Mutations in a minibinder against an EXOIII domain protein

The target is an EXOIII domain protein from Malacoplasma iowae; the sequence shown may be one domain of it.

Target sequence: MRDYVAMFILKTILRNKVEIQQVSIVFIHNGSFKYMTRFIKNGVKQSWDAIDVADAFNDLKKVFKDKIIILKNDDNVDLQILQHIFEKKMNEKFDNKIIDISKEAKLKGHKSTKLSSLLKEYDINIKNNRGLPVSVYKSQLLFLLASKMLGIR

Starting binder, 65 residues: QEPEFTDEEYAKAVEIQQIFQEEIMYDEDPDTAEEYAAQMKKAGFSEEDIELFASIYEFEQKRKQ

Structure prediction before any mutation:
């Protein structure tokens, strides 16, 4: 059975410029959801603990290496970001297999591929009671959505 | 020809969006300028910031079509 990691890239795209704020992953370890998150230096806003994107992905890949990554890859944006970072910033190839929630939703004939619509469709109604960052919470939602939609763990 | 907005206005719009995304993105996926504006109003953003962001967002969405 192959291990899965859900990833959410919190970003803005205006004027075709991508500014990454945070990257989070969620995975199951010993029967419990675990997460890892990194704040990313960008040209607009700097958390004191933000780091360079290459350093962030060097940390994160220790967890997601050889795993299938669950993404919501609308218009292929997230995969292109990952490929760019690995190739141009890390001098590596991004070769993880991905599950694209939006693509899978289209294949199943869902009317809308919006995250909120899919969550309602699959009766996923968890609240962020712990006050987790949005990107961590959304990574968890993507994992649960993939689990219900595709029968994965 | 088409820059209706200055570089400073674009930078401010990105900053507004980044702050917004840290605060409200638990259940809702705003898609249109109107949806963003409504949610930003609930989150307590000023009318001035909302109008700037929504105008730029709408312009960018139309440009992509």
């Amino acid at each position: 059975m192959r291990d899965y990691v859900a990833m959410f890239i919190l970003k803005t795209i205006l004027r075709n410029k991508v500014e990454i704020q945070q990257v989070s992953i969620v995975f199951i370890h010993n029967g419990s959801f675990k997460y890892m998150t990194r704040f990313i230096k960008n040209g607009v806003k700097q958390s004191w603990d933000a780091i360079d994107v290459a350093d962030a992905f060097n940390d994160l890949k220790k967890v997601f290496k050889d795993k299938i990554i669950i993404l919501k890859n609308d218009d292929n944006v997230d995969l292109q970001i990952l490929q760019h970072i690995f190739e141009k910033k890390m001098n590596e190839k991004f070769d993880n297999k991905i599950i694209d929630i939006s693509k899978e939703a289209k294949l199943k004939g869902h009317k809308s591929t919006k995250l909120s619509s899919l969550l309602k469709e699959y009766d996923i109604n968890i609240k962020n009671n712990r006050g987790l960052p949005v990107s961590v919470y959304k990574s968890q939602l993507l994992f649960l959505l993939a689990s219900k939609m595709l029968g994965i763990r | 020809q088409e820059p209706e907005f200055t570089d400073e206005e674009y930078a401010k719009a990105v900053e507004i969006q980044q702050i917004f995304q840290e605060e409200i993105m638990y259940d809702e996926d705003p898609d249109t300028a109107e949806e963003y504006a409504a949610q930003m109003k609930k989150a307590g953003f000023s009318e001035e910031d909302i109008e700037l962001f929504a105008s730029i967002y709408e312009f960018e969405q139309k440009r992509k079509q």

The target's site includes a strand segment and its adjoining loop (L10 to R15), nearby Q21 and V44, and two loop-and-helix regions, K114 to S116 and N128 to K138. All structures and binding effects here are model predictions, and experiments might show otherwise. Mutations refer to the binder, and each variant is compared with the parent, the best design up to that point.

Variant 1. Y10K, E22D and D29A alter the starting design. In helix 1, Y10 rests against target R15 and E22 grazes target Q21 and V134, while loop residue D29 hydrogen-bonds to the backbone of target K114, L115 and S116. The calculation strongly disfavors the variant and gives no reliable pose. Losing the carboxylate at 29, or placing lysine beside a target arginine, could each contribute.

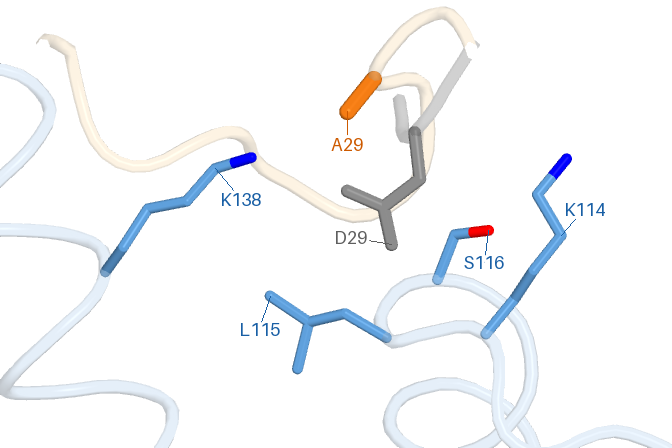
D29A laid onto the parent's pose near target K114, L115 and S116, with the old side chain gray, the new one orange and target residues blue. Each close-up shows one of several predicted models, with close polar atoms joined by dashes; the discussion ignores those that don't recur across predictions.

Variant 2. V14I and Q18T change helix 1, and E60W changes helix 3. V14 contacts target L14 and V44, Q18 contacts target Q21 and V44, and E60 lies against target L14 while hydrogen-bonding to the R15 backbone. This combination underperforms badly in silico. Its placement is uncertain, but tryptophan lacks the carboxylate that presumably makes that bond, and threonine may be too short to replace glutamine.

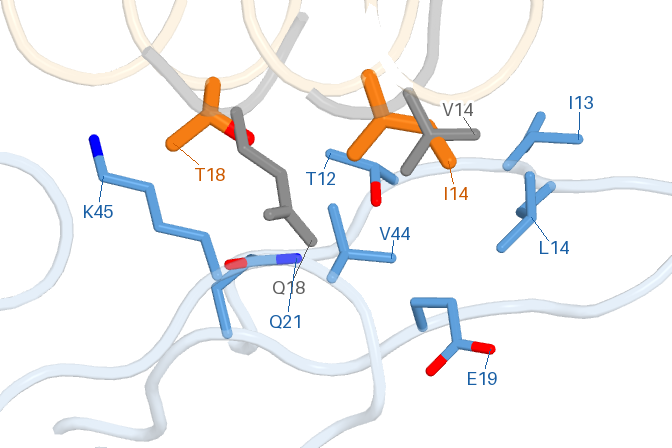
Q18T and V14I with target L14, Q21 and V44.

Variant 3. D7M, Y26M and I56F replace a salt bridge partner of target R15, a loop aromatic against target N128, V134 and Y137, and a helix 3 contact with target L14, respectively. The modelled interaction gets much weaker, and no dependable binding mode emerges. Removing both a charge pair and a broad ring is plausibly costly, though the effects cannot be separated.

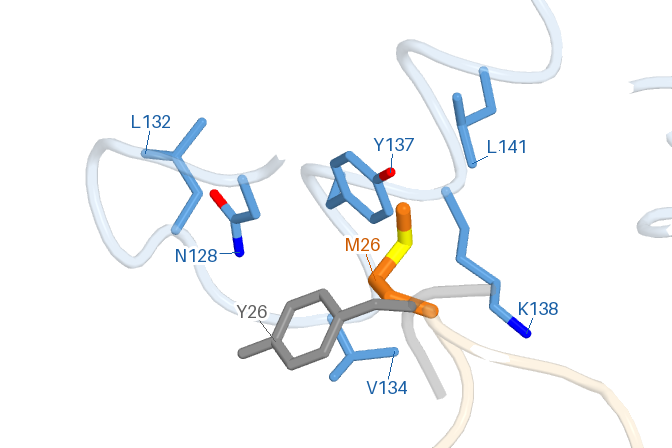
Y26M laid onto the parent's pose among target N128, V134 and Y137.

Variant 4. Y26F removes only the hydroxyl from the ring that meets target N128, V134 and Y137. It is disfavored by the calculation. The complex is too uncertain to assign contacts, but the result suggests that this part of the target needs a polar tip as well as an aromatic surface.

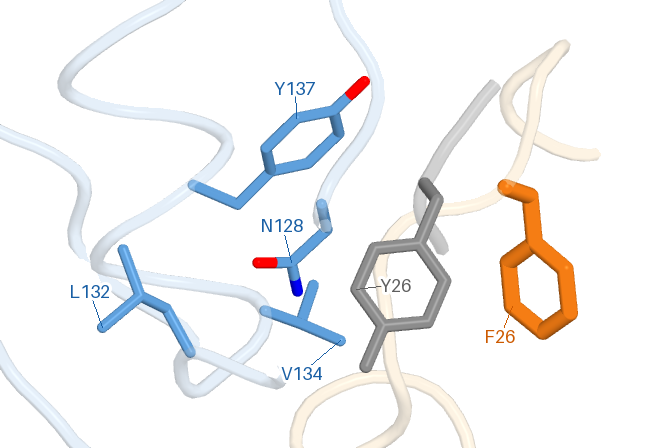
Y26F laid onto the parent's pose beside target N128, L132, V134 and Y137.

Variant 5. D7W, Q18N and E60W affect the salt bridge to target R15, the contacts with target Q21 and V44, and the hydrogen bond to the R15 backbone. In silico, the variant falls far below the parent and has no trustworthy pose. Two acids near the target arginine become bulky neutral rings, which may be the problem, although the shorter amide at 18 could also matter.

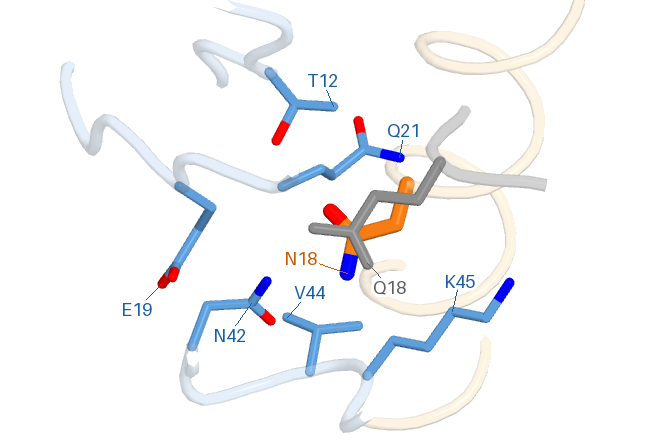
Q18N laid onto the parent's pose near target Q21 and V44.

Variant 6. E60P puts proline in helix 3, where glutamate touches target L14 and bonds to the R15 backbone. The modelled interaction gets weaker, and the binder cannot be placed with confidence. Proline has no side-chain hydrogen-bond acceptor and tends to distort helices, either of which could account for this.

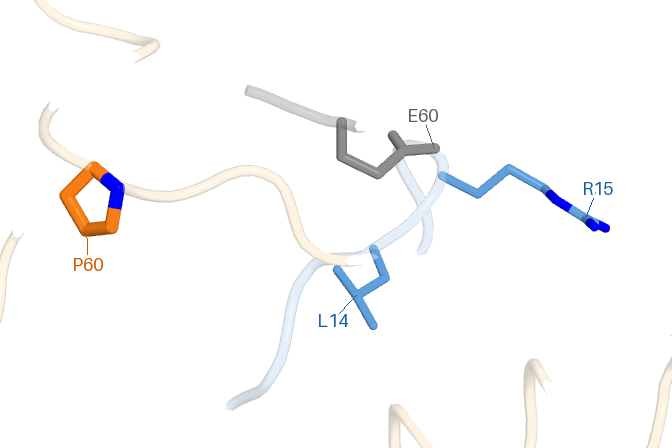
E60P laid onto the parent's pose beside target L14 and R15.

Variant 7. E60D shortens the same glutamate, next to target L14 and R15, by one methylene. The variant outperforms the parent in silico. D60 keeps both contacts, while binder D29 gains packing against target S116 and binder I56 leaves target L14. These shifts do not clearly explain the gain; a shorter acid may make the same bond with less flexibility to lose. E60D is carried forward.

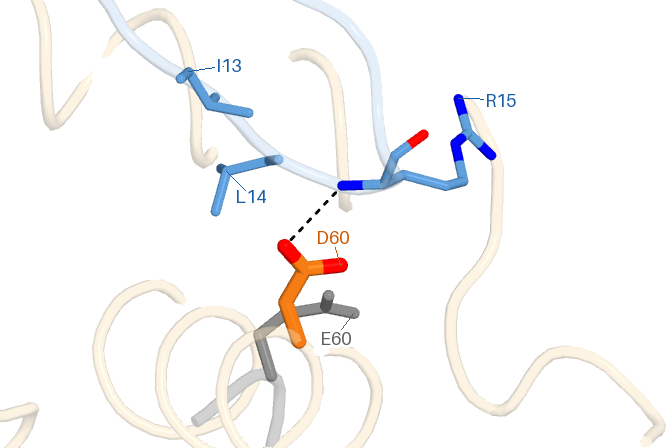
E60D with target I13, L14 and R15.

Variant 8. Y10W, I24H and M25A come together. Y10 lies against target R15, I24 at the end of helix 1 has no persistent target contact, and loop residue M25 only brushes target V134 and K138. The calculation strongly favors this variant. W10 covers target L14 as well as R15, A25 hydrogen-bonds through its backbone to target K138, and H24 stays off the interface. Binder D29 loses its packing against target S116. The larger ring and a less crowded loop are both plausible causes, and all three mutations join the parent.

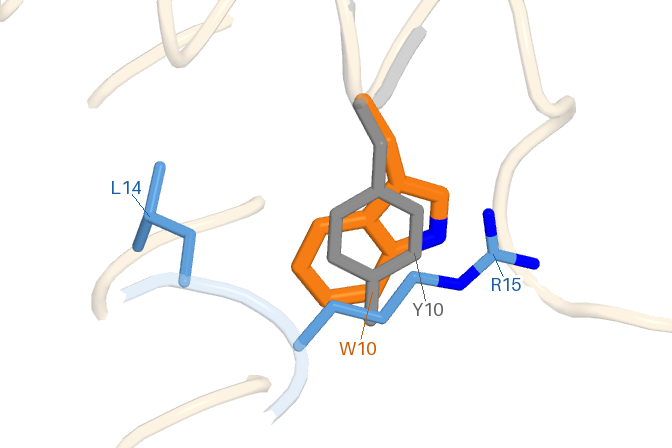
Y10W with target L14 and R15.

Variant 9. Q21L, A25S and E28V change helix 1 and the following loop. Binder Q21 contacts target L10 and hydrogen-bonds to target Q21 and the K11 backbone; A25 bonds to target K138, which E28 scarcely reaches. The modelled interaction gets stronger. L21 gives up the hydrogen bonds but stays against target L10, and both S25 and V28 bond to target K138 through their backbones. Binder Y26 adds contact with target P133 and a bond to the V134 backbone. A leucine-leucine contact and a better-seated loop may outweigh the lost bonds. All three mutations are kept.

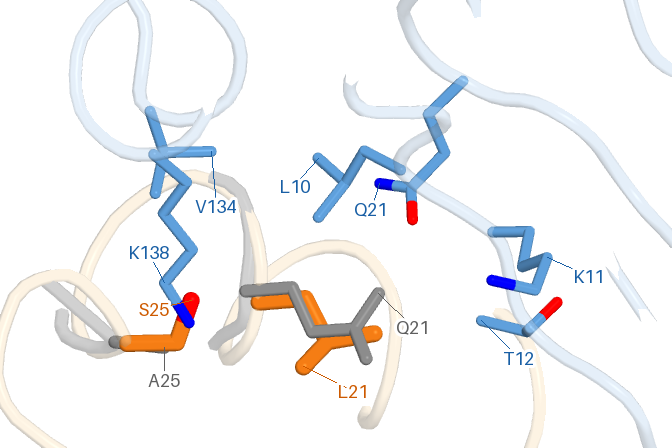
Q21L and A25S with target L10, K11, Q21, V134 and K138.

Variant 10. A13E, Q17R and D31E lengthen three side chains. In helix 1, A13 is just within reach of target L14 and Q17 rests on target T12, while loop residue D31 grazes target K114. The variant is heavily disfavored by the calculation, with no credible pose. Long charged groups may fit poorly against the largely nonpolar stretch from target T12 to L14.

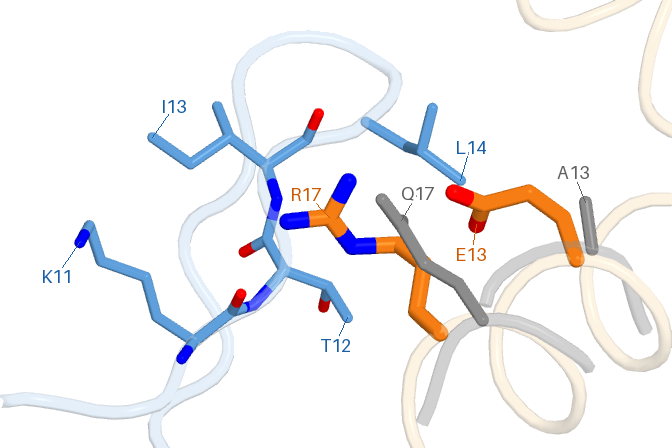
Q17R and A13E laid onto the parent's pose along target K11 to L14.

Variant 11. I19T replaces a helix 1 isoleucine that lies against target K45. This single mutation underperforms by a wide margin in silico. T19 hydrogen-bonds to target K45 instead, while binder Y26 loses contact with target P133 and its bonds to the L132 and V134 backbone. Nonpolar packing on the lysine's chain may help position the whole binder, something an exposed hydrogen bond does not appear to replace.

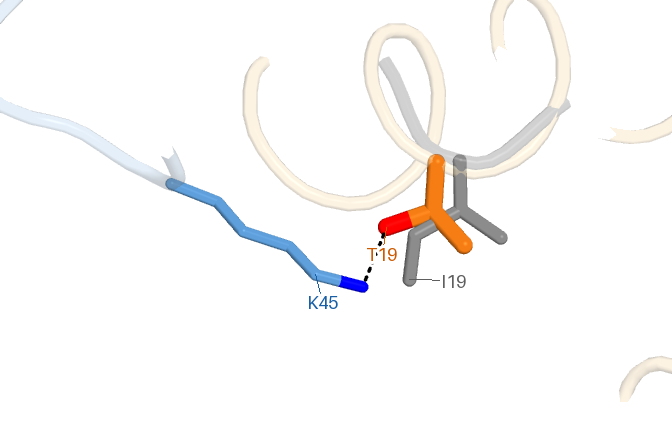
I19T with target K45.

Variant 12. E23S, D29A and K64A trim three charged residues. E23 has no lasting target contact, D29 bonds to the backbone of target K114 to S116 and the S116 side chain, and K64 in helix 3 skims target I13 and N16. The modelled interaction becomes far weaker. None of the new residues holds a steady contact, and binder Y26 loses target N128, L132 and P133. D29A is the likeliest cause, since it removes a hydrogen-bond network, but it is not tested alone.

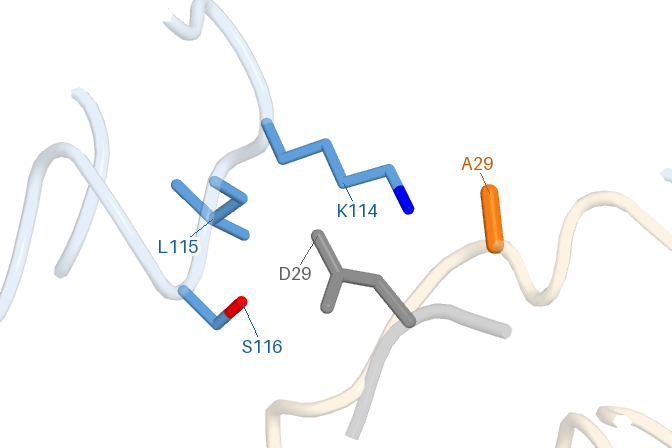
D29A with target K114, L115 and S116.

Variant 13. V14A, Q17W and D29E alter the contacts with target L14 and V44, with target T12, and with target K114 to S116, respectively. The calculation rates the variant about level with the parent, which is retained. A14 keeps only target V44, whereas W17 spreads over target T12, I13 and L14. E29 still bonds to target L115 and S116, but not K114. Binder Q18 picks up target K45 and I56 regains target L14, while binder E35 loses its salt bridge to target K114. Gains and losses may cancel, and a longer acid seems tolerable at 29.

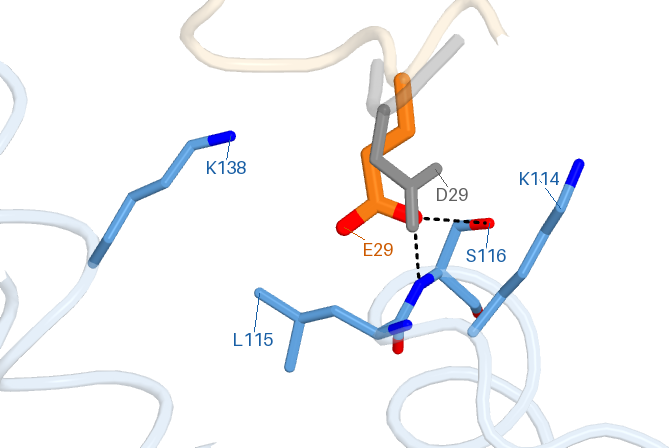
D29E with target K114, L115 and S116.

Variant 14. Q18H, I19W and Y26V replace the residues that meet target Q21, target K45, and target N128 and L132 to Y137, respectively. The result is much poorer than the parent in silico. H18 touches target Q21 and K45 without the former backbone bond, and W19 finds no stable partner. V26 sits against target L119, Y137 and L141, with none of the tyrosine's hydrogen bonds. Binder V14 and S25 also lose target V44 and K138. The binder appears to shift, and its new packing probably cannot offset these losses.

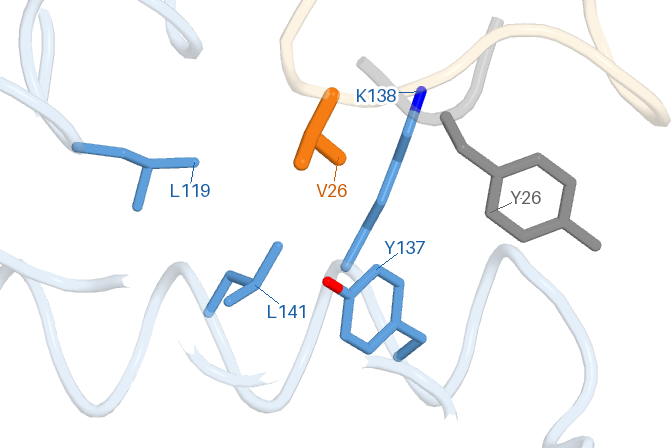
Y26V with target L119, Y137 and L141, the old binder laid onto the new pose.

Variant 15. D27Q and D29P change the loop, and R63E changes helix 3. D27 has no regular target partner, D29 bonds to target K114 to S116, and R63 lightly touches target R15 and N16. The calculation disfavors the variant sharply and leaves its pose unresolved. Proline removes the carboxylate at 29 and constrains the loop, a plausible cause, though the other mutations may contribute.

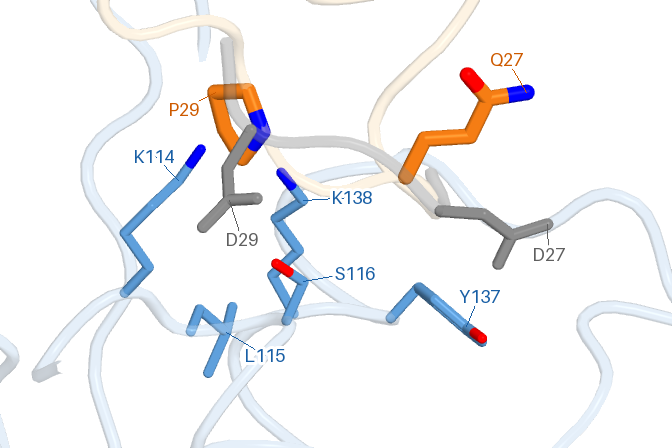
D29P and D27Q laid onto the parent's pose near target K114, L115, S116 and K138.

Variant 16. E15I, D27M and D29W exchange three acids for hydrophobic residues. E15 in helix 1 makes marginal contact with target V44, D27 has no steady partner, and D29 holds target K114 to S116. The modelled interaction weakens greatly, without a reliable arrangement of the chains. As with alanine and proline, the residue at 29 can no longer accept side-chain hydrogen bonds, which may explain much of the loss.

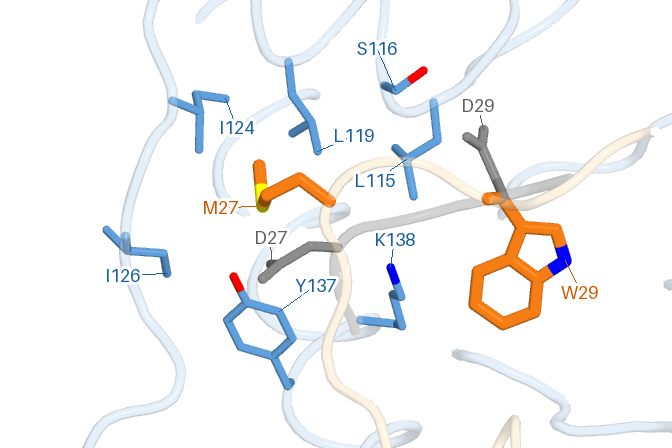
D29W and D27M with target L115, S116, Y137 and K138.

Variant 9 is the best design overall, carrying Y10W, Q21L, I24H, M25S, E28V and E60D. The calculation favors it strongly over the start, and its interface is predicted with confidence.

Final sequence: QEPEFTDEEWAKAVEIQQIFLEEHSYDVDPDTAEEYAAQMKKAGFSEEDIELFASIYEFDQKRKQ

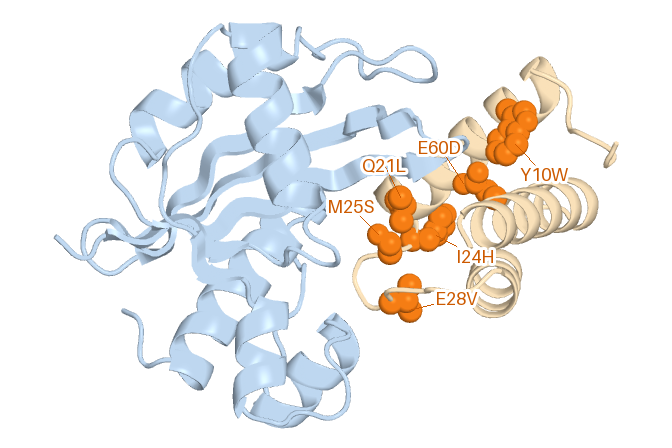
The final complex, with the target pale blue, the binder pale orange and side chains that differ from the start as orange spheres.

For this target, the predictions favor a binder with nonpolar contacts along helix 1: a large aromatic at 10 over target L14 and R15, valine at 14 against target L14 and V44, isoleucine at 19 on target K45, and leucine at 21 on target L10. In the loop, they favor tyrosine at 26, hydroxyl included, near target L132 to Y137, flanked by small or modest residues at 25 and 28 whose backbones reach target K138. Acids suit position 29, facing the backbone of target L115 and S116, and position 60, where aspartate is preferred beside the target R15 backbone. Binder D7 and E35 add salt bridges to target R15 and K114, and Q18 meets target Q21.

Single mutations support the preferences at 19, 26 and 60; the others are inferred from combined changes and contacts. The predictions argue against threonine at 19, phenylalanine at 26 and proline at 60 and, less directly, against removing the acid at 29 or adding long charged side chains at 13 and 17.